The target is a bacterial protein containing a HEPN domain, a compact bundle of helices; the sequence used here may be one domain of a longer protein. The binder is a small protein of 64 residues, built mostly from helices.

Target sequence: MLAQYRINQAYEALQEAELLFNNMMNPRSVINRLYYAMFYSVLALLVYEQYGSSKHKGVISYFNKRFIKEGIFPEKTAKVINKAFEMRIRGDYEEYSELTREEVQPFIEGAKDFVHTIEEHLKKFQLV

Starting binder sequence: MTVKEFFRRLFKGMTGDEIVDVTRDKLGMTNKDIRESLENPDYREAVKENDGWESFEERMDSLD

Folding the sequences together gives this model.
């Protein structure tokens, strides 16, 4: 139930990101929704772990250690969420690199692949 | 669903200052991004449909 709810949040955020992108909305809003899509899917994954924080850095660090370094998911999976996290944080500090549509566009498919990879893992082990 | 419907749902029941805060939190927009987004009619009209335009502008000004 909770894990499925988090997967549903992830897909909703993906749909929102595509809607924002297709309507020429600010690229920062697109990458933010894509990041949250991936983050929500990681939260679904962590429902079954002995890990109790939802702080962004902690969640991503735990995911990298538990699921990437242990070989459950390939390293390319980690790259997309880590880069999206960096792009989201960097924008908070001003000066800013202005994010462009060209920089964000590849993350649309990357985030879809990420969420799908996690959902398939959860389905494989009958956790969703 | 249209982008105008997306913003309407996101802002439903909010005051203008709450709209600024949710736009910053959920969409990661800076103050500059929000001011530029007001040029988009879907965003602008969704903001204006709430009875809080004065508090929206006051919140934006306070964030400079």
């Amino acid at each position: 139930m909770l894990a499925q709810y988090r997967i549903n949040q992830a897909y909703e955020a993906l749909q929102e990101a595509e809607l924002l992108f297709n309507n020429m909305m600010n690229p920062r809003s697109v990458i933010n929704r894509l990041y949250y899509a991936m983050f929500y899917s990681v939260l679904a994954l962590l429902v079954y772990e002995q890990y109790g924080s939802s702080k962004h850095k902690g969640v991503i660090s735990y995911f990298n250690k538990r699921f990437i370094k242990e070989g459950i998911f390939p390293e390319k999976t980690a790259k997309v969420i880590n880069k999206a996290f960096e792009m989201r944080i960097r924008g908070d500090y001003e000066e800013y690199s202005e994010l462009t549509r060209e920089e964000v566009q590849p993350f649309i498919e990357g985030a879809k692949d990420f969420v799908h990879t996690i959902e398939e893992h959860l389905k494989k082990f009958q956790l969703v | 669903m249209t982008v105008k419907e997306f913003f309407r749902r996101l802002f439903k029941g909010m005051t203008g200052d709450e709209i600024v805060d949710v736009t910053r939190d959920k969409l990661g927009m800076t103050n500059k991004d929000i001011r530029e987004s007001l040029e988009n009619p879907d965003y602008r009209e969704a903001v204006k449909e709430n009875d809080g335009w004065e508090s929206f502008e006051e919140r934006m000004d306070s964030l400079d």

The binding site lies mostly on the target's helices, with Glu16, Leu19, Leu20, Asn23, Arg28, Ser29, Asn32, Arg33 and Gly91, and continues into loops with Met25, Asn26, Glu94 and Glu98. Leu19, Leu20 and Met25 offer greasy surface, while most of the rest is polar or charged.

All structures and outcomes here are computed, not measured: each effect comes from comparing the interface scores a structure prediction model gives before and after a change. Each design below alters the parent sequence, meaning the best one so far.

## Positions 3, 25 and 33

Good or bad for binding: Val3Ala + Asp25Asn + Asp33Tyr?

Neither good nor bad; predicted binding is about the same, and the parent sequence stays. In helix 1, Val3 sits against the target's Leu19, Asn23 and Met25, but the smaller Ala3 reaches only Asn23. In helix 3, Asp33 pairs with the target's Arg28 and hydrogen-bonds to Asn26; Tyr33 gives up that charge pair, lies against both residues and bonds to Glu98. Asn25, in helix 2, adds only a light touch on Asn32. New contacts may offset lost ones, though the three changes can't be separated.

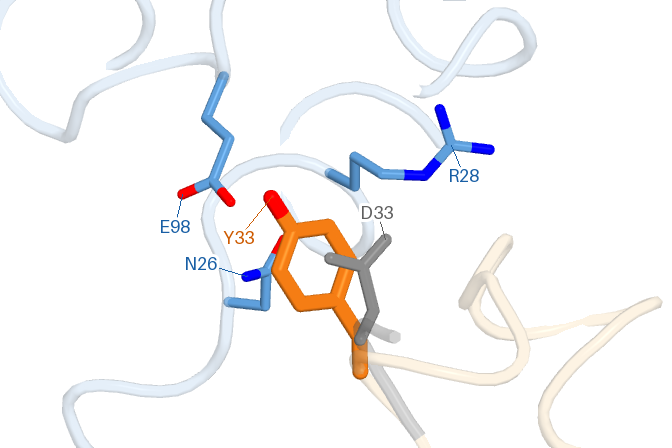
Asp33Tyr beside the target's Asn26, Arg28 and Glu98, with the old side chain gray, the new one orange and the target's residues blue. Dashes in these pictures mark polar contacts in a single prediction; the text counts only contacts that most of the models share.

## Arginine at position 6

Phe6Arg: keep or toss, binding-wise?

Toss; binding is predicted to be far worse. Phe6, in helix 1, rests its ring on the target's Glu16, Leu19 and Leu20. With Arg6 the model no longer places the binder reliably, so there are no new contacts to read. The likely reason is polarity: a charged side chain is a poor substitute for a greasy ring against two leucines.

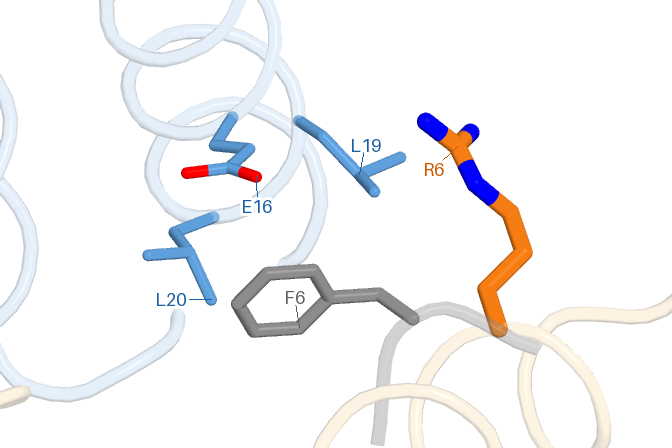
Phe6Arg laid onto the parent design's pose, near the target's Glu16, Leu19 and Leu20.

## Positions 6, 26 and 27

Does Phe6Arg + Lys26Asn + Leu27Asn cost us anything in binding to the target?

Yes, binding is predicted to be worse, though the drop is smaller than with Phe6Arg alone. Besides Phe6's contacts, the parent has two from helix 2: Lys26 hydrogen-bonds through its backbone to the target's Arg33, and Leu27 lies against Ser29. None of the three replacements has a trustworthy placement. Losing the ring at position 6 probably still hurts, but the contacts don't explain why the extra asparagines go with a milder loss.

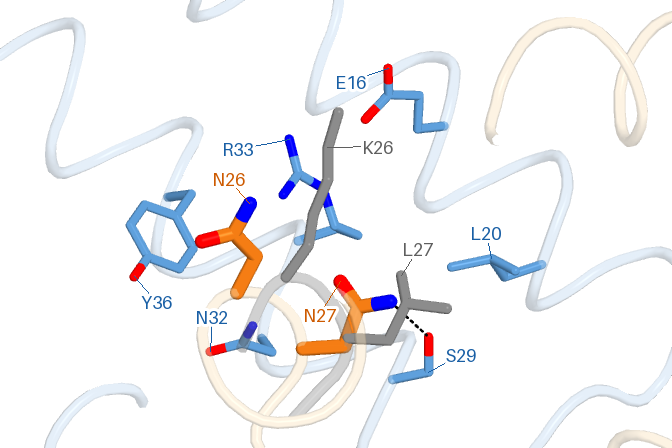
Leu27Asn and Lys26Asn near the target's Glu16, Leu20, Ser29, Asn32, Arg33 and Tyr36.

## Arginine at position 26

Good or bad for binding: Lys26Arg?

Neither; predicted binding hardly moves, and the parent sequence keeps its lysine. The backbone hydrogen bond from position 26 to the target's Arg33 survives. Arg26 adds a salt bridge with the target's Glu16, but its positive charge also sits close to that of Arg33. Attraction on one side and repulsion on the other may roughly cancel.

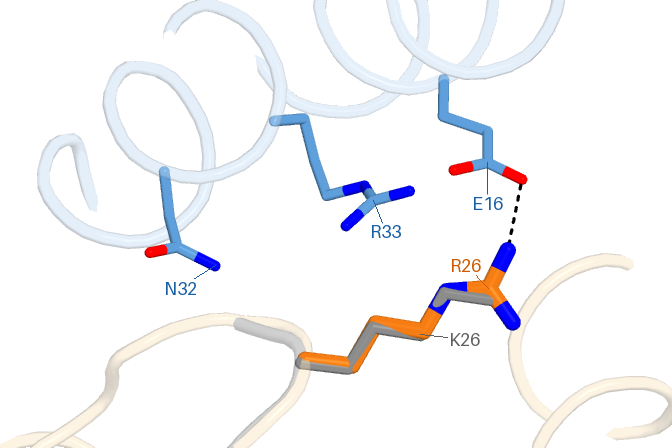
Lys26Arg near the target's Glu16, Asn32 and Arg33.

## Methionine at position 43

Tyr43Met: keep or toss, binding-wise?

Either; binding is predicted to be unaffected, so the parent sequence is left alone. Tyr43, in helix 4, only grazes the target's Met25, and Met43 makes no lasting contact at all. So slight a touch probably contributes little, and an uncharged side chain can replace the tyrosine without a predicted penalty.

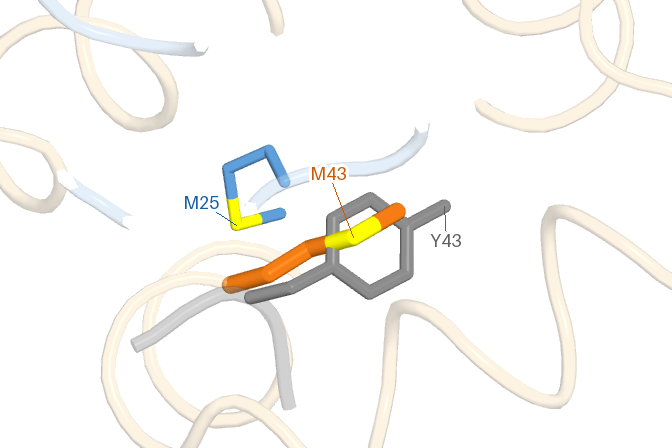
Tyr43Met near the target's Met25.

## Lysine at position 43

Does Tyr43Lys cost us anything in binding to the target?

Yes, predicted binding gets worse, and the change is dropped. The starting point is the same light touch on the target's Met25, but this time the model gives no dependable placement for the variant. Since methionine is tolerated here, the missing tyrosine is unlikely to be the whole problem. The added positive charge, which Met25 can't pair with, is a more plausible cause.

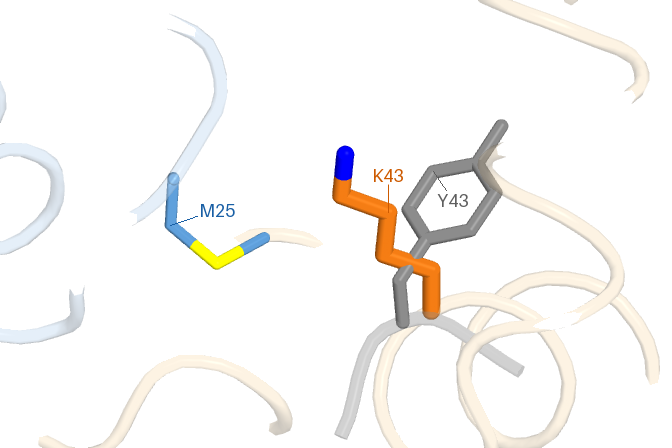
Tyr43Lys near the target's Met25.

## Glycine at position 25

Good or bad for binding: Asp25Gly?

Neither good nor bad, by prediction; the parent sequence stands. Asp25, in helix 2, has no steady contact with the target, so there is little to lose directly. Gly25 brushes the target's Asn32. Nearby, Leu27 gains a hydrogen bond between its backbone and that of Ser29, and Thr30 settles against Arg28. These additions don't show up as better predicted binding, and the contacts don't say why.

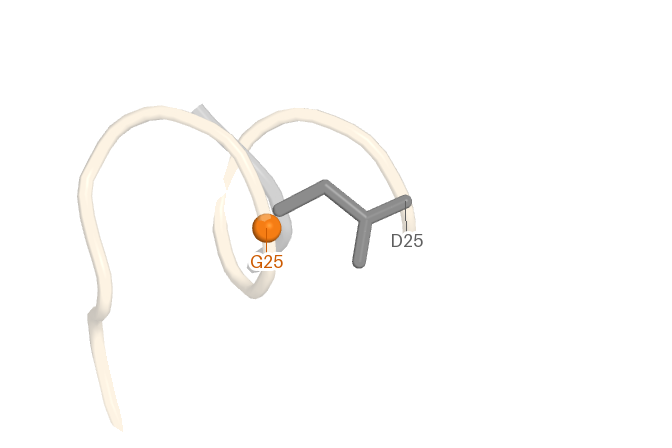
Asp25Gly, with no target residue close enough to be drawn.

## Positions 6, 25 and 27

Phe6Val + Asp25Pro + Leu27Arg: keep or toss, binding-wise?

Toss; predicted binding is far worse. Val6 is still greasy but smaller than Phe6 and has no ring to lay over the target's Glu16, Leu19 and Leu20. Arg27 puts a charge where Leu27 rested on Ser29, in a neighborhood that already holds the target's Arg33. Pro25 enters a helix, where proline is usually disruptive. Any of these could be responsible, and with no reliable pose the blame can't be divided.

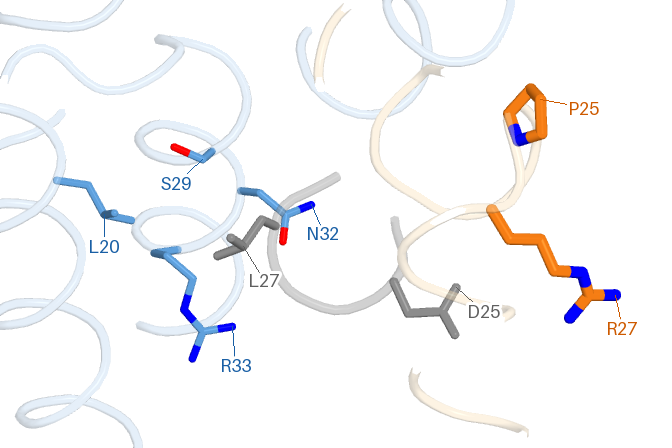
Leu27Arg and Asp25Pro laid onto the parent design's pose, near the target's Leu20, Ser29, Asn32 and Arg33.

## Positions 2, 33 and 40

Does Thr2Arg + Asp33Glu + Asn40Met cost us anything in binding to the target?

Yes, binding is predicted to weaken, and the parent sequence is kept. Thr2 just touches the target's Leu19, Asn40 sits against Met25, and Asp33 holds both Arg28 and Asn26. Glu33 has the same charge as Asp33 but a longer side chain, which may not fit the same pair of partners. That is only a guess, because the variant isn't placed with confidence and three changes arrive together.

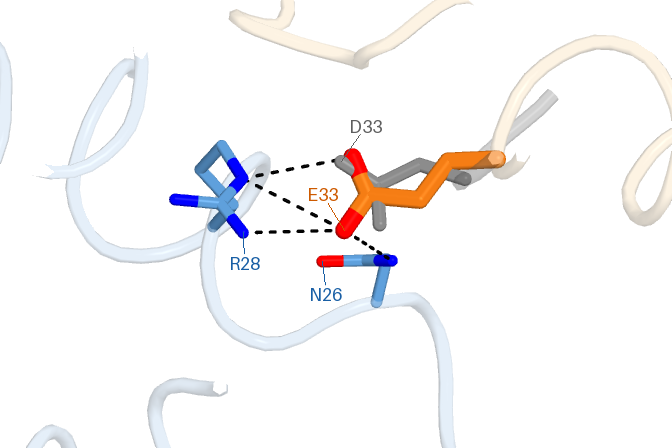
Asp33Glu near the target's Asn26 and Arg28.

## Arginine at position 36

Good or bad for binding: Glu36Arg?

Good; binding is predicted to be far better, and Arg36 joins the parent sequence. Glu36, in helix 3, merely skims the target's Asn26. Arg36 forms a salt bridge with the target's Glu98, taking over from the binder's Lys32, which loses its own. In helix 2, Asp25 now pairs with the target's Arg88 and hydrogen-bonds to Tyr36, while Asp33 and Asn40 give up some packing. The simplest reading is charge: a positive side chain suits the acidic Glu98 better than a negative one.

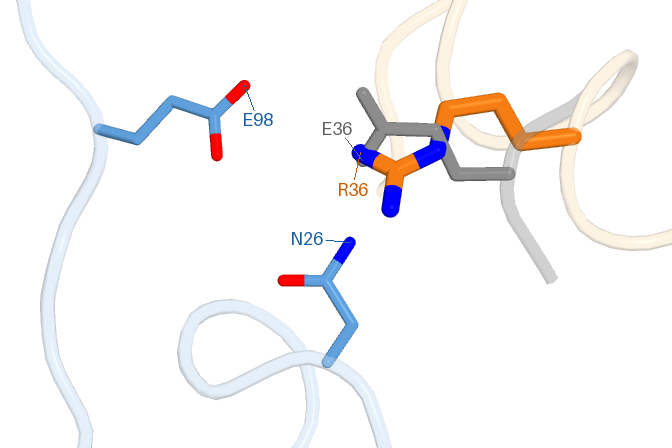
Glu36Arg near the target's Asn26 and Glu98.

## Methionine at position 56

Phe56Met: keep or toss, binding-wise?

Toss; predicted binding worsens. Yet Phe56, in helix 5, has no steady contact with the target, and neither does Met56. The interface contacts therefore don't explain the loss. An effect within the binder itself is possible, but nothing here shows one.

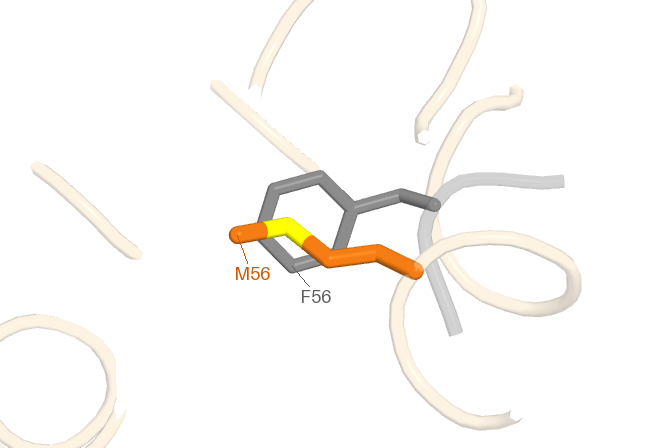
Phe56Met, with no target residue close enough to be drawn.

## Positions 9, 28 and 36

Does Arg9Gln + Gly28Ala + Arg36Phe cost us anything in binding to the target?

Yes, a great deal: predicted binding is far worse. Two salt bridges vanish, Arg9 with the target's Glu12 and Arg36 with Glu98, and neither Gln9 nor Phe36 finds a steady replacement. In the loop after helix 2, Gly28 loses its backbone hydrogen bond to the target's Arg28, although Ala28 does rest on Arg28 and Asn32. Lys26 gains a salt bridge with Glu16. Losing two charge pairs probably outweighs that gain, but the share of each change is unknown.

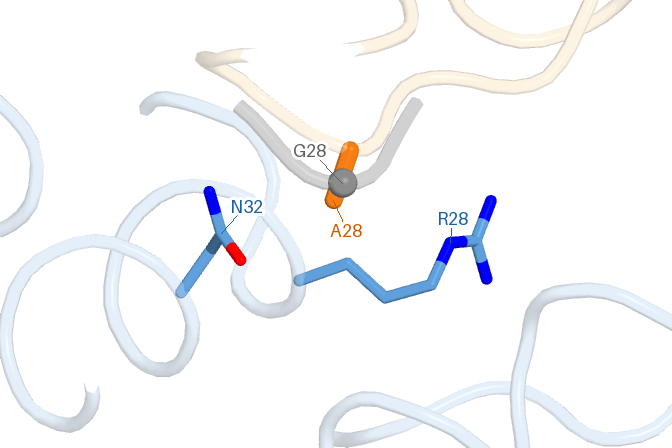
Gly28Ala near the target's Arg28 and Asn32.

## Positions 7, 27 and 28

Good or bad for binding: Phe7Ile + Leu27Thr + Gly28Glu?

Bad; binding is predicted to be far worse, so the parent sequence is unchanged. Phe7 covers the target's Met25, Leu27 both packs against and hydrogen-bonds to Ser29, and Gly28 bonds through its backbone to Arg28. None of the new side chains can be placed with confidence. Ile7 has no ring and Thr27 is smaller and more polar, so weaker greasy packing may be part of the cause, but the three changes can't be told apart.

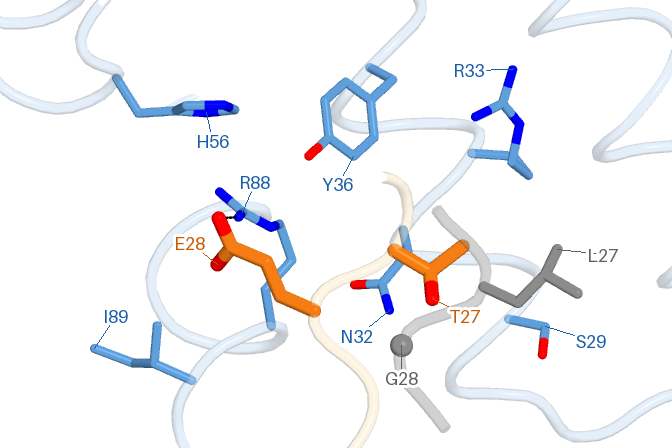
Leu27Thr and Gly28Glu near the target's Ser29, Asn32, Arg33, Tyr36, His56, Arg88 and Ile89.

## Glutamate at position 29

Met29Glu: keep or toss, binding-wise?

Toss; binding is predicted to be worse with this change alone. Met29, in the loop before helix 3, makes only slight contact with the target's Ser29. Glu29 forms a hydrogen bond to that same serine, which looks like an improvement on paper. The contacts don't explain the drop, a reminder that one more hydrogen bond doesn't guarantee a better prediction.

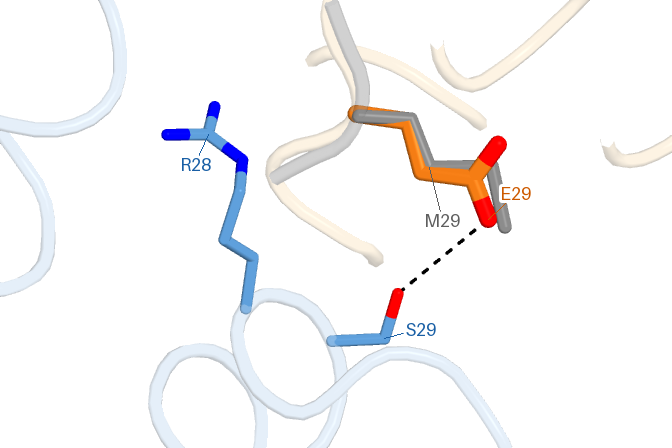
Met29Glu near the target's Arg28 and Ser29.

## Positions 3, 6 and 29

Does Val3Leu + Phe6Tyr + Met29Glu cost us anything in binding to the target?

No, it gains predicted binding, and all three changes enter the parent sequence. Leu3 keeps Val3's contacts with the target's Leu19, Asn23 and Met25. Tyr6 stays on Glu16 and Leu19 but leaves Leu20. Glu29 now bonds to Asn26 as well as Ser29, and Lys26 pairs with Glu16, while Asp25 loses Arg88 and Tyr36. Met29Glu alone scored worse, so the gain seems to need at least one of its companions; which one is unresolved.

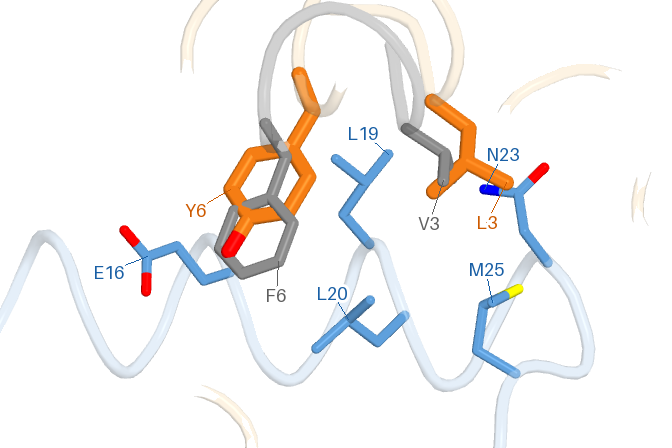
Val3Leu and Phe6Tyr near the target's Glu16, Leu19, Leu20, Asn23 and Met25.

## Positions 23, 43 and 51

Good or bad for binding: Thr23Leu + Tyr43Phe + Asp51Gly?

Neither; predicted binding stays about level, and the parent sequence is retained. Positions 23 and 51 have no steady contact with the target before or after. Phe43 does settle against the target's Met25, but Leu3 loses its contact with Leu19. One greasy contact may simply be traded for another.

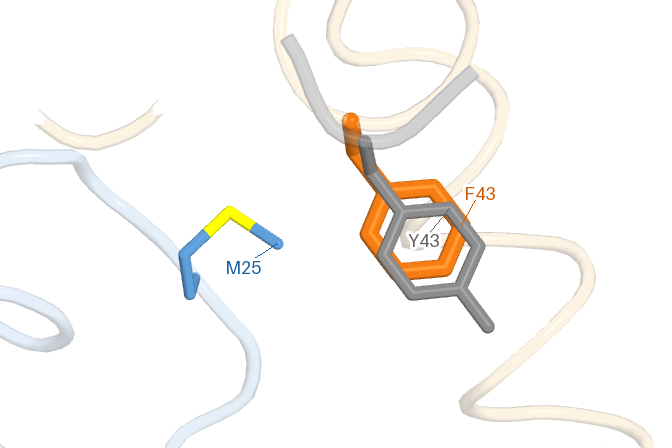
Tyr43Phe near the target's Met25.

## The best design and what the target wants

The best design carries Val3Leu, Phe6Tyr, Met29Glu and Glu36Arg, and its predicted binding is far better than the starting binder's. Its interface is modelled with confidence, but whether it binds in reality is unknown.

Final binder sequence: MTLKEYFRRLFKGMTGDEIVDVTRDKLGETNKDIRRSLENPDYREAVKENDGWESFEERMDSLD

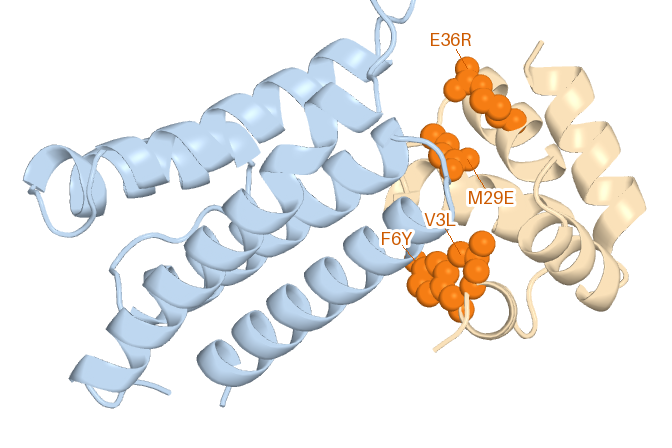
The whole final complex, with the target pale blue, the binder pale orange and the side chains that differ from the start shown as orange spheres.

The predictions favor a greasy face on helix 1, set against the target's Leu19 and Met25. Position 6 wants an aromatic ring: phenylalanine and tyrosine both appear in good company, while arginine alone is strongly disfavored. Leucine or valine suits position 3, and phenylalanine is the safe choice at 7, though its replacement was tried only in a group.

Helix 3 carries the charges. Arginine at 36, facing Glu98, has the clearest support, since it was tested alone. Aspartate at 33 faces Arg28 and Asn26; tyrosine there came with no net change, and glutamate came with a loss, both in groups.

In helix 2, position 26 accepts lysine or arginine. Leucine at 27 and glycine at 28 are best left alone, since every design that replaced them fell, though always alongside other changes. Glutamate at 29 depends on context: worse alone, part of a gain with Leu3 and Tyr6.

What to avoid is a positive charge at 6 or 43, where the target offers mainly greasy surface. Phe56 also deserves caution, even though it has no steady contact with the target.